# Shaping a nanobody against a LytTR domain

The target is a LytTR family DNA-binding domain-containing protein from Fodinibius, possibly just one domain of it.

Target sequence: MENKQQAEKINGQVEQPYLNRILVKNSDKNIFVDVSEIRWIECSGNYLKLHLPEKSYMIRSSLKNLKSKLNPLQFVRIHRSWMVNINEVKEIEPWFSGDSKVILSDGKTLRMSRNYKDNLEKFTLN

Starting nanobody: QVQLVETGGGLVQAGGSLRLSCAASGSISSVDEMGWFRQAPGKEREFVATIKMSSGSTYYADSVKGRFTISRDNGKNMVYLQMHSLKPEDTAIYYCAALEENKYDTPVFTVYWGQGTQVTVSS

Here is the predicted structure of the unmutated complex.
């Protein structure tokens, strides 16, 4: 019998497996960023740029690492270099090379690579 | 800057064929993909076919697969759309398009559009 099962039951609470807030550290202060306000996330070198409606934040991490800590029903990787908050997606249109053009609620457009199209199948009901 | 000029449009009877040409000039070495889009009266512009300039890989809308062929001439910066078995539903203004991805800001891209060429398919 695994000790992990007994430890989880002892507390009576289930730890949420996904982050609701991300701590952004800089030289002046630490800021919590609300995950629900992030529109899309961009990989830039060894950093991720968290795009919010009127500002952005940089963290040192990878898309693979951050994806494992975010709810996959909220954040979907659509390109090798970015992932999107599905709640911000307004339209998806056919695009060059069998890719798609993803249009966000504020008009921002992102290219979705055809290699990542299967990541949207979980949102299809019929 | 990239400039695109389409030629080859015209009037054709149903079942006929046309070949559209797109001549690209300017800073075309930065163009990653080229393709054709079309817009029928009262409808939104729709994807027809694209070709990757580096690999020659092609992609087609379902409505034109098997009837249309996109190709390119690497030495002359020409892209072609060979259209066969034309239907009245293919009537539209056909636009050549070129896609340039910004290598410094990767979600940013520029699309250059030609002025379009009319294709009319009569029954």
């Amino acid at each position: 019998m695994e000790n992990k099962q007994q430890a989880e039951k002892i507390n009576g609470q289930v730890e949420q497996p996904y982050l609701n807030r991300i701590l952004v550290k800089n030289s002046d202060k630490n800021i919590f960023v609300d995950v629900s306000e992030i529109r899309w996330i961009e990989c830039s070198g060894n950093y991720l740029k968290l795009h919010l409606p009127e500002k952005s934040y940089m963290i040192r991490s990878s898309l693979k690492n951050l994806k494992s800590k975010l709810n996959p029903l909220q954040f979907v990787r659509i390109h090798r270099s970015w992932m999107v908050n599905i709640n911000e997606v307004k339209e998806i249109e056919p695009w060059f090379s069998g890719d798609s053009k993803v249009i966000l609620s504020d008009g921002k457009t992102l290219r979705m690579s055809r290699n990542y199209k299967d990541n949207l199948e979980k949102f299809t009901l019929n | 800057q990239v400039q695109l000029v389409e030629t080859g449009g015209g009037l054709v009877q149903a079942g006929g064929s046309l070949r559209l040409s797109c001549a690209a000039s300017g800073s075309i070495s930065s163009v990653d993909e080229m393709g054709w889009f079309r817009q029928a009266p009262g409808k939104e512009r729709e994807f027809v076919a694209t070709i990757k300039m580096s690999s020659g890989s092609t992609y087609y809308a379902d409505s034109v697969k098997g009837r249309f062929t996109i190709s390119r001439d690497n030495g002359k910066n020409m892209v072609y759309l060979q259209m066969h078995s034309l239907k009245p539903e293919d009537t539209a203004i056909y636009y050549c398009a070129a896609l340039e991805e910004n290598k410094y800001d990767t979600p940013v891209f520029t699309v250059y559009w030609g002025q379009g060429t009319q294709v009319t398919v009569s029954s």

The site lies mostly on strands of the target. It includes Trp40, Glu42 and Trp82, the stretch from Glu91 to Gly98 with Ser97 in a loop, the segment from Thr109 to Arg111, and Arg114 in a helix. Numbering runs sequentially along each chain and follows no antibody scheme.

Every structure and binding effect described here comes from computation, and none has been measured. Each step makes one or more swaps in the template, the best nanobody so far, and is compared with it.

## CDR2 beside Ser97 and Arg114

What does Y59L do, given that the binder's Tyr59 rests against the target's Ser97, Gly98 and Arg114?

It is predicted to weaken binding, and the template stays. The variant cannot be placed reliably on the target. Leucine is shorter and lacks the flat ring, so it probably covers these residues less well.

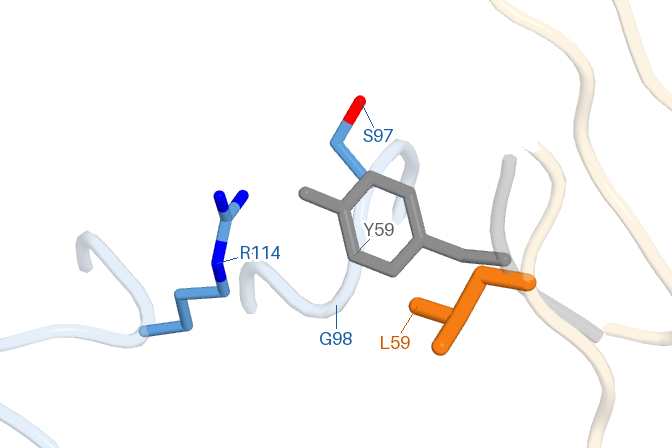
Y59L beside the target's Ser97, Gly98 and Arg114, with the old side chain gray, the new one orange and target residues blue. The close-ups each come from a single predicted structure, whose polar contacts are dashed; the discussion ignores those that don't recur across predictions.

## CDR3 and its neighbors on the aromatic surface

How does A97F+D105Y+T106S fare? The binder's Ala97 packs against the target's Phe96, its Asp105 grazes Glu42, and its Thr106 grazes Glu42 and Trp82.

Predicted affinity decreases, so the swaps are dropped. No dependable pose emerges. A ring in place of the small alanine may crowd the target's Phe96, but the three effects cannot be separated.

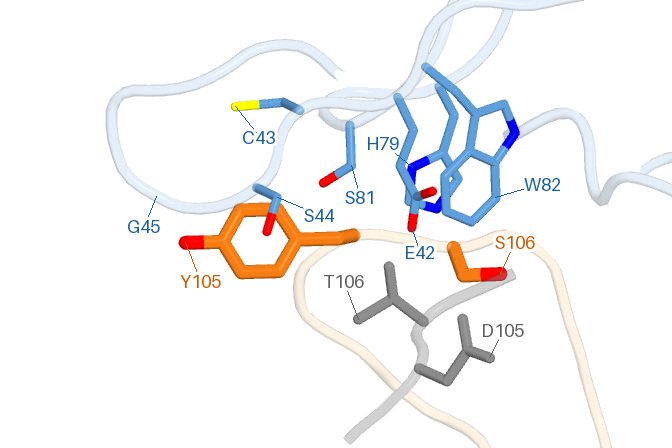
T106S and D105Y, overlaid on the template's pose, near the target's Glu42, His79 and Trp82.

What about three aromatics, E33W+E101F+P107F? The binder's Glu33 and Glu101 both form salt bridges with the target's Arg111. Glu33 also touches Phe96 and hydrogen-bonds to Ser97, while the binder's Pro107 lies against Trp40 and Trp82.

This set is predicted to weaken binding and is not kept. Its position on the target is uncertain. Added bulk and lost polar contacts could both contribute.

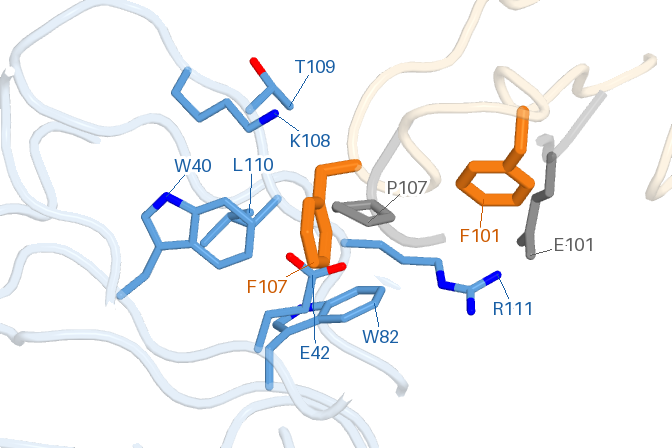
P107F and E101F near the target's Trp40, Trp82 and Arg111.

What comes of T50S+T106P+P107V? The binder's Thr50 touches the target's Phe96 and hydrogen-bonds to the Ser97 backbone, Thr106 skims Glu42 and Trp82, and Pro107 meets Trp40 and Trp82.

Predicted affinity increases greatly, and this becomes the template. Ser50 and Val107 keep their predecessors' contacts, Pro106 packs against the target's Trp82, and the binder's framework Phe47 gains contact with Trp95. Moving the proline may shape CDR3 to suit the tryptophans, though no single swap can take the credit.

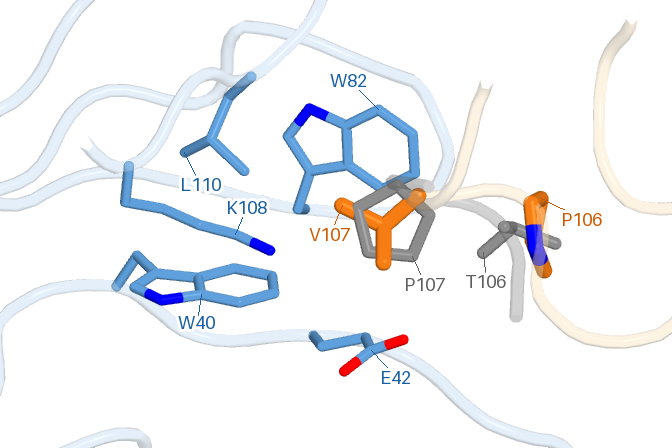
P107V and T106P near the target's Trp40, Glu42 and Trp82.

And E101I, where the binder's glutamate forms a salt bridge with the target's Arg111?

It is predicted to strengthen binding and joins the template. Ile101 packs against Arg111, as does the binder's Phe109, and the backbone of the binder's Pro106 hydrogen-bonds to it. The binder's Glu33 loses its own salt bridge to that arginine. Arginine has a long hydrocarbon stem, and covering it may be worth more than charge pairs exposed to water.

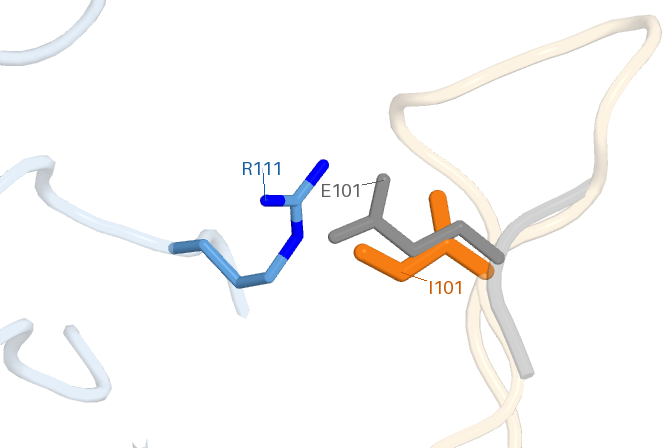
E101I beside the target's Arg111.

## The contacts at Arg114 and the tryptophan pair

What happens with Y59R, which replaces the binder's tyrosine lying against the target's Ser97 and Arg114?

Predicted affinity decreases sharply, so tyrosine stays. Arg59 still touches Ser97, and the binder's Ser50 gains a hydrogen bond to that serine, but a positive charge now sits close to the target's Arg114. Repulsion probably adds to the cost of losing the ring, which leucine also lacked.

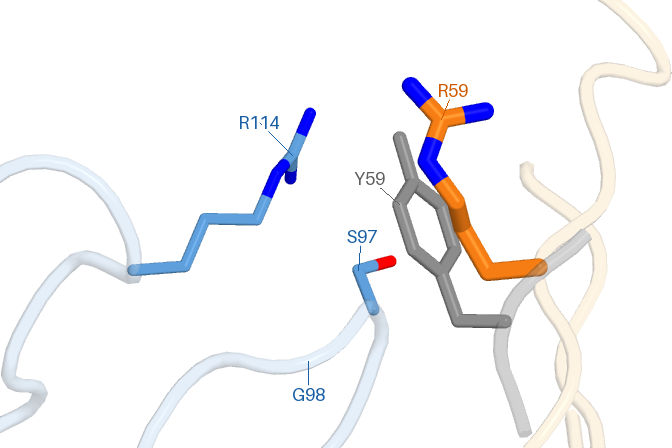
Y59R near the target's Ser97, Gly98 and Arg114.

How does V107F turn out, where the binder's valine packs against the target's Trp40 and Trp82?

It is predicted to weaken binding greatly and is discarded. No convincing complex is found. Proline and valine both fit here, which suggests that phenylalanine is too large for the space beside the tryptophans.

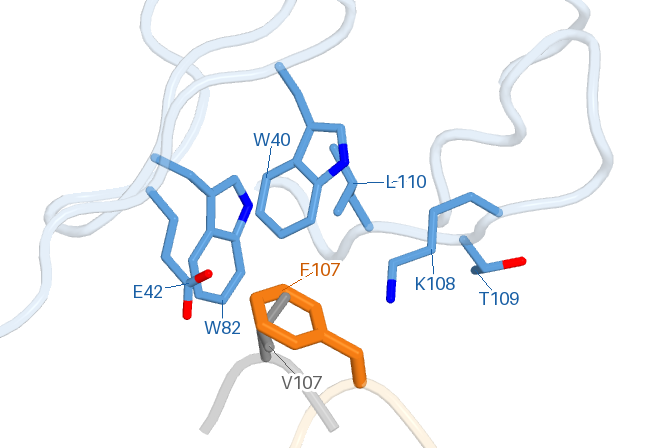
V107F near the target's Trp40, Glu42 and Trp82.

## CDR1 at Phe96 and Ser97

What does E33D change? The binder's Glu33 touches the target's Phe96 and hydrogen-bonds to Ser97.

Predicted affinity increases, and the swap is carried forward. Asp33 keeps both contacts. The binder's Lys52 gains a hydrogen bond to the target's Ser97 and its Tyr59 packs against Gly98, although its Phe47 loses touch with Phe96. With the salt bridge to Arg111 already gone, the shorter acid may let the loops settle more closely around Ser97.

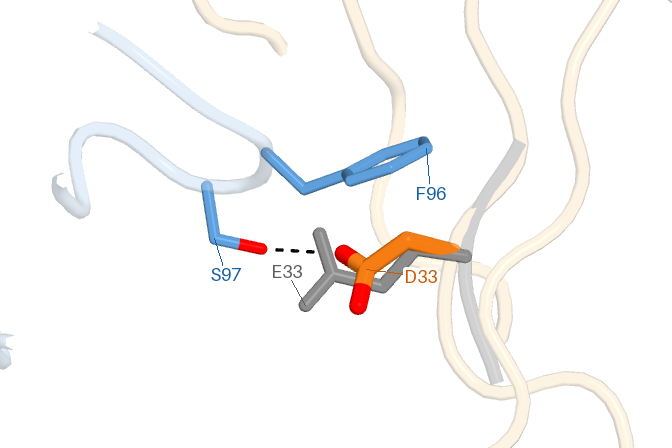
E33D beside the target's Phe96 and Ser97.

## The polar edge of CDR3

What is the effect of D105N, given that the binder's Asp105 sits near the like charge of the target's Glu42?

Predicted affinity is essentially unchanged, and the template keeps aspartate. The neutral Asn105 only brushes Glu42. The repulsion it removes was probably mild, perhaps screened by water.

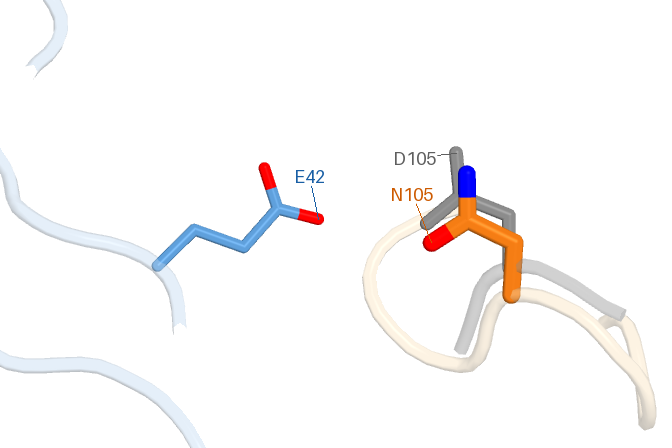
D105N near the target's Glu42.

And N102D, at a binder position with no steady contact with the target?

Binding is predicted to stay about the same, so the swap is left out. Asp102 finds no lasting partner either, which likely explains why its charge matters little.

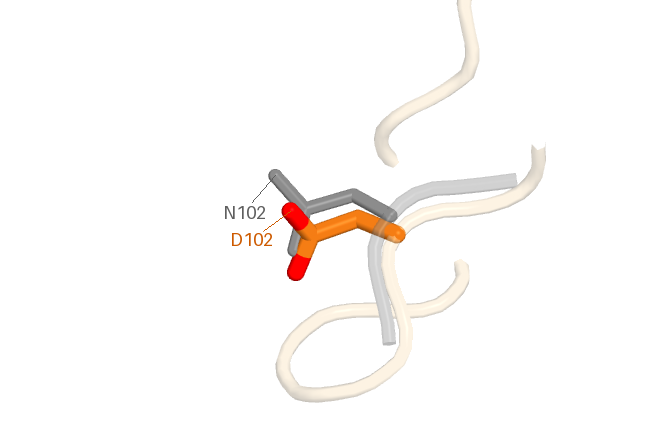
N102D, with no target residue close enough to be drawn.

## The surroundings of Trp95, Phe96 and Ser97

What follows from G35L, where the binder's glycine just reaches the target's Phe96?

A large decrease in affinity is predicted, and Gly35 stays. The variant has no reliable pose. Glycine's lack of a side chain probably leaves room for the target's ring, and leucine would take up that room.

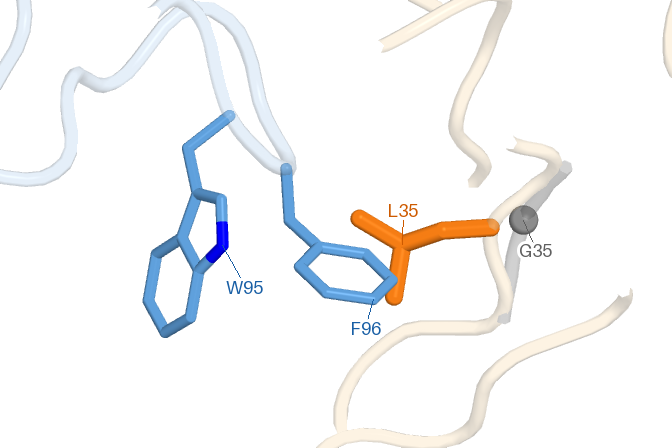
G35L, overlaid on the template's pose, beside the target's Trp95 and Phe96.

How does S50T+M53L+L99G compare? The binder's Ser50 and Leu99 both touch the target's Phe96, Ser50 also hydrogen-bonds to the Ser97 backbone, and Met53 has no lasting contact.

The trio is predicted to weaken binding considerably and is set aside. The binding arrangement becomes uncertain. Stripping Leu99 of its side chain could open a gap beside the target's Phe96, but that swap is not tested alone.

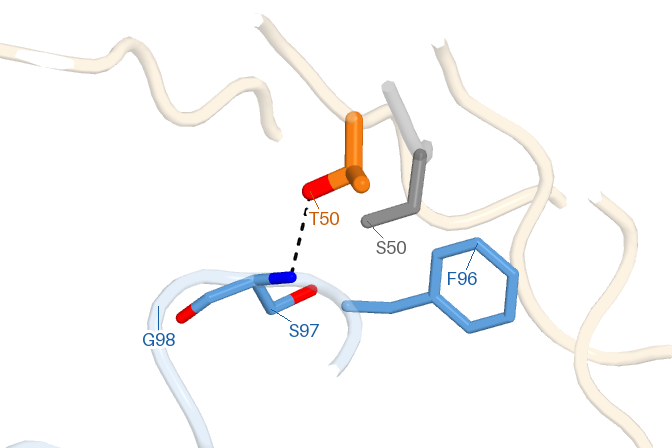
S50T near the target's Phe96, Ser97 and Gly98.

What about S50T+K52S+V108Y? The binder's Ser50 touches the target's Phe96 and bonds to the Ser97 backbone, its Lys52 hydrogen-bonds to Ser97, and its Val108 makes no steady contact.

Predicted affinity decreases, leaving the template as it is. Thr50 keeps serine's contacts, but neither Ser52 nor Tyr108 engages the target. The lost hydrogen bond from position 52 is a plausible cause, though the other swaps may contribute.

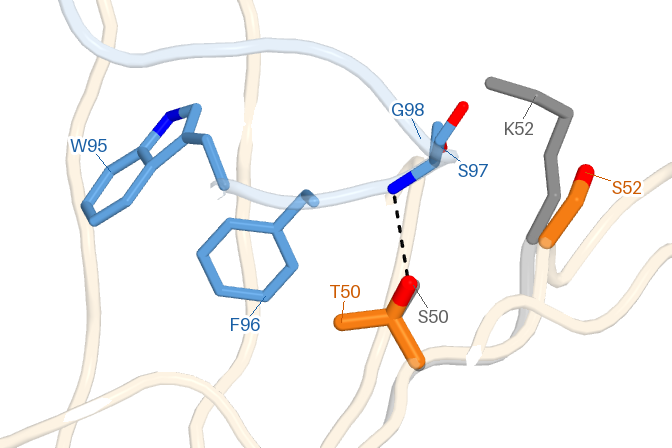
S50T and K52S near the target's Trp95, Phe96, Ser97 and Gly98.

What does S50L do alone, replacing the binder's serine that touches the target's Phe96 and hydrogen-bonds to the Ser97 backbone?

It is predicted to weaken binding severely and is not adopted. No trustworthy pose results. Serine and threonine both offer a hydroxyl in a small space, whereas leucine cannot make that bond and probably crowds the site.

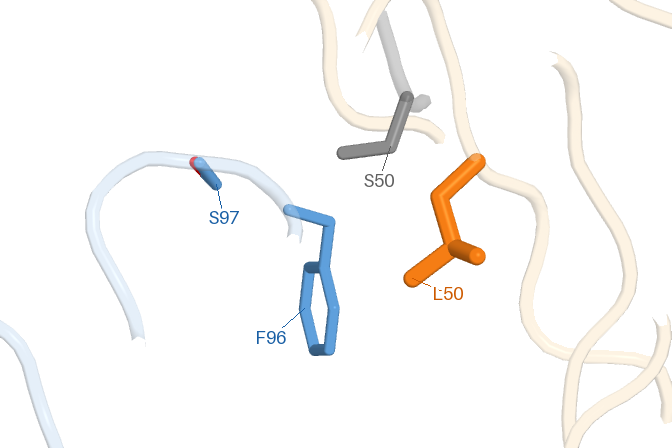
S50L beside the target's Phe96 and Ser97.

And K52R, where the binder's lysine hydrogen-bonds to the target's Ser97?

Predicted affinity holds roughly level, and lysine remains. Arg52 also bonds to Ser97, so either long donor appears to serve.

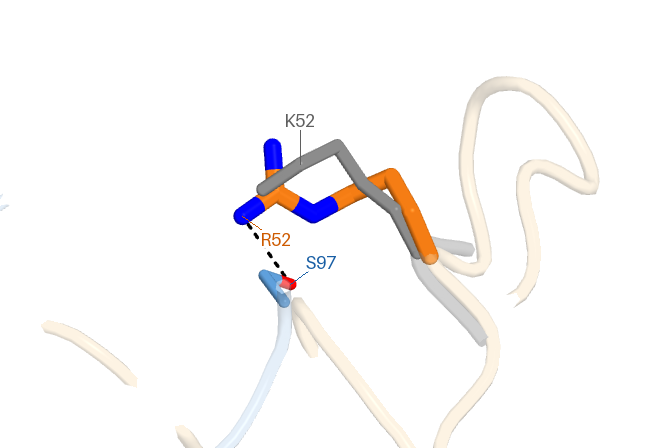
K52R beside the target's Ser97.

What results from V111K, given that the binder's Val111 packs against the target's Trp95 and Phe96?

Predicted affinity decreases steeply, so valine is retained. The variant cannot be positioned with confidence. Lysine likely brings too much length and a hard-to-bury charge to this nonpolar contact.

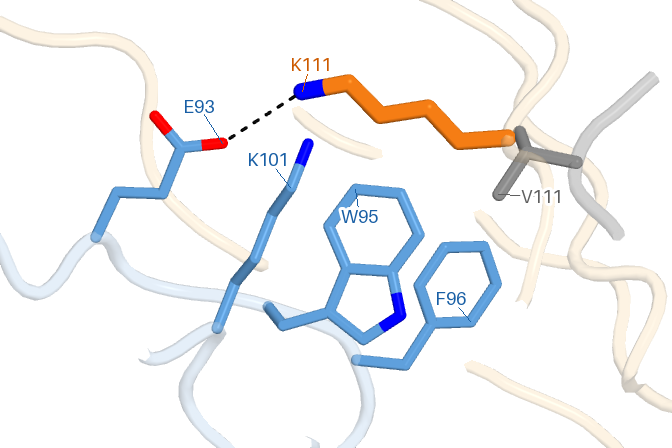
V111K near the target's Glu93, Trp95, Phe96 and Lys101.

How does D33E+S50T+V107L fare? The binder's Asp33 and Ser50 each touch the target's Phe96 and hydrogen-bond to Ser97, and its Val107 meets Trp40 and Trp82.

The combination is predicted to weaken binding greatly and is dropped. It yields no dependable pose. Glu33 and Thr50 both fitted in the starting nanobody, so crowding by Leu107 is a candidate. However, glutamate has already ranked below aspartate at position 33, and the cost may be shared.

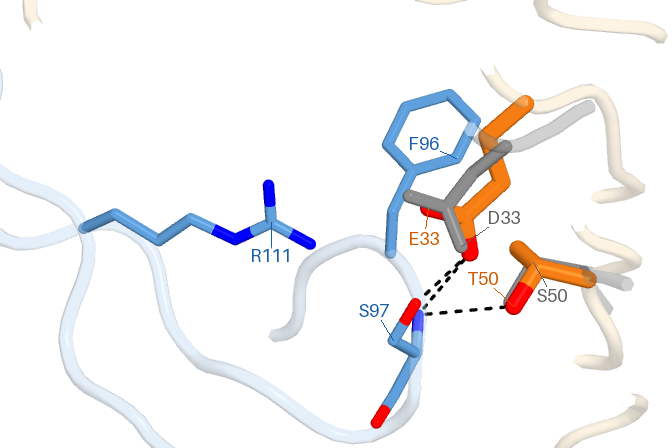
D33E and S50T near the target's Phe96, Ser97 and Arg111.

What happens with M34F+S50I+Y59S? The binder's Met34 grazes the target's Phe96, its Ser50 touches Phe96 and bonds to the Ser97 backbone, and its Tyr59 covers Ser97, Gly98 and Arg114.

A large decrease in affinity is predicted, and the template stands. Where this variant would sit is unclear. It removes both the hydroxyl at 50 and the ring at 59, echoing earlier predicted losses, but the share of each swap is unknown.

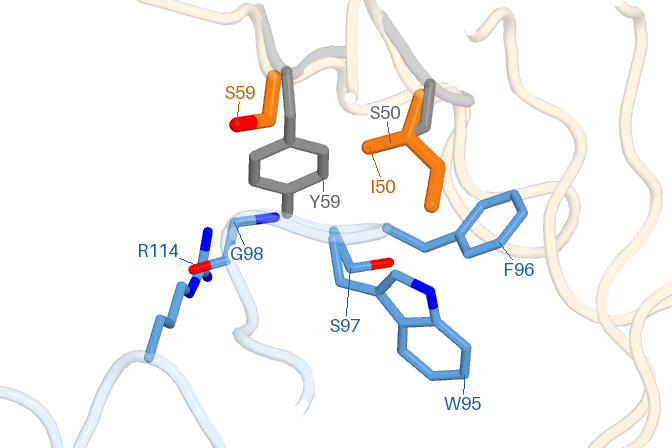
Y59S and S50I, overlaid on the template's pose, near the target's Phe96, Ser97, Gly98 and Arg114.

## What this target wants from a binder

The best design carries E33D+T50S+E101I+T106P+P107V. It has a confidently modelled interface and is predicted to bind much more strongly than the starting nanobody.

Its sequence: QVQLVETGGGLVQAGGSLRLSCAASGSISSVDDMGWFRQAPGKEREFVASIKMSSGSTYYADSVKGRFTISRDNGKNMVYLQMHSLKPEDTAIYYCAALEINKYDPVVFTVYWGQGTQVTVSS

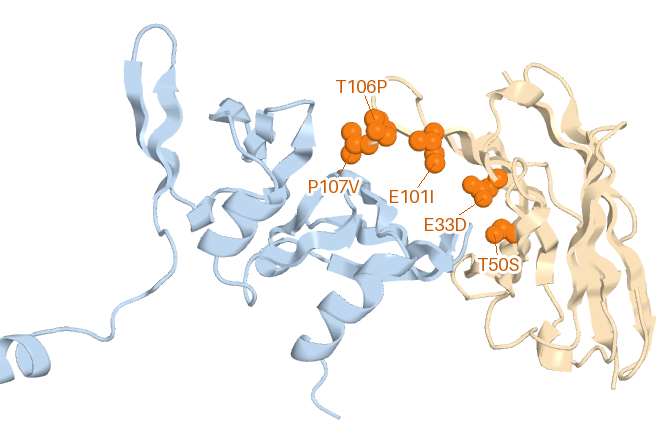
The whole final complex, with the target pale blue, the binder pale orange and side chains that differ from the start as orange spheres.

The predictions favor a close, largely nonpolar fit around the target's Trp95 and Phe96. The binder's Phe37, Phe47, Ala97, Leu99, Phe109 and Val111 supply it, with Gly35 apparently leaving room. Around the target's Ser97, they favor hydrogen bonds from the binder's Asp33, a small hydroxyl side chain at 50, and lysine or arginine at 52, with Tyr59 spanning Ser97, Gly98 and Arg114.

In CDR3, the predictions prefer isoleucine to glutamate at 101, against the target's Arg111. They also favor Pro106 and the compact Val107, introduced together with Ser50. In the best design, Pro106 bonds through its backbone to the target's Arg111, and Val107 meets Trp40 and Trp82. The charge changes tried at binder positions 102 and 105 make little predicted difference.

The predictions argue against bulky side chains at binder positions 35, 50 and 107, against lysine at 111, and against giving up the ring at 59, especially for a positive charge beside the target's Arg114.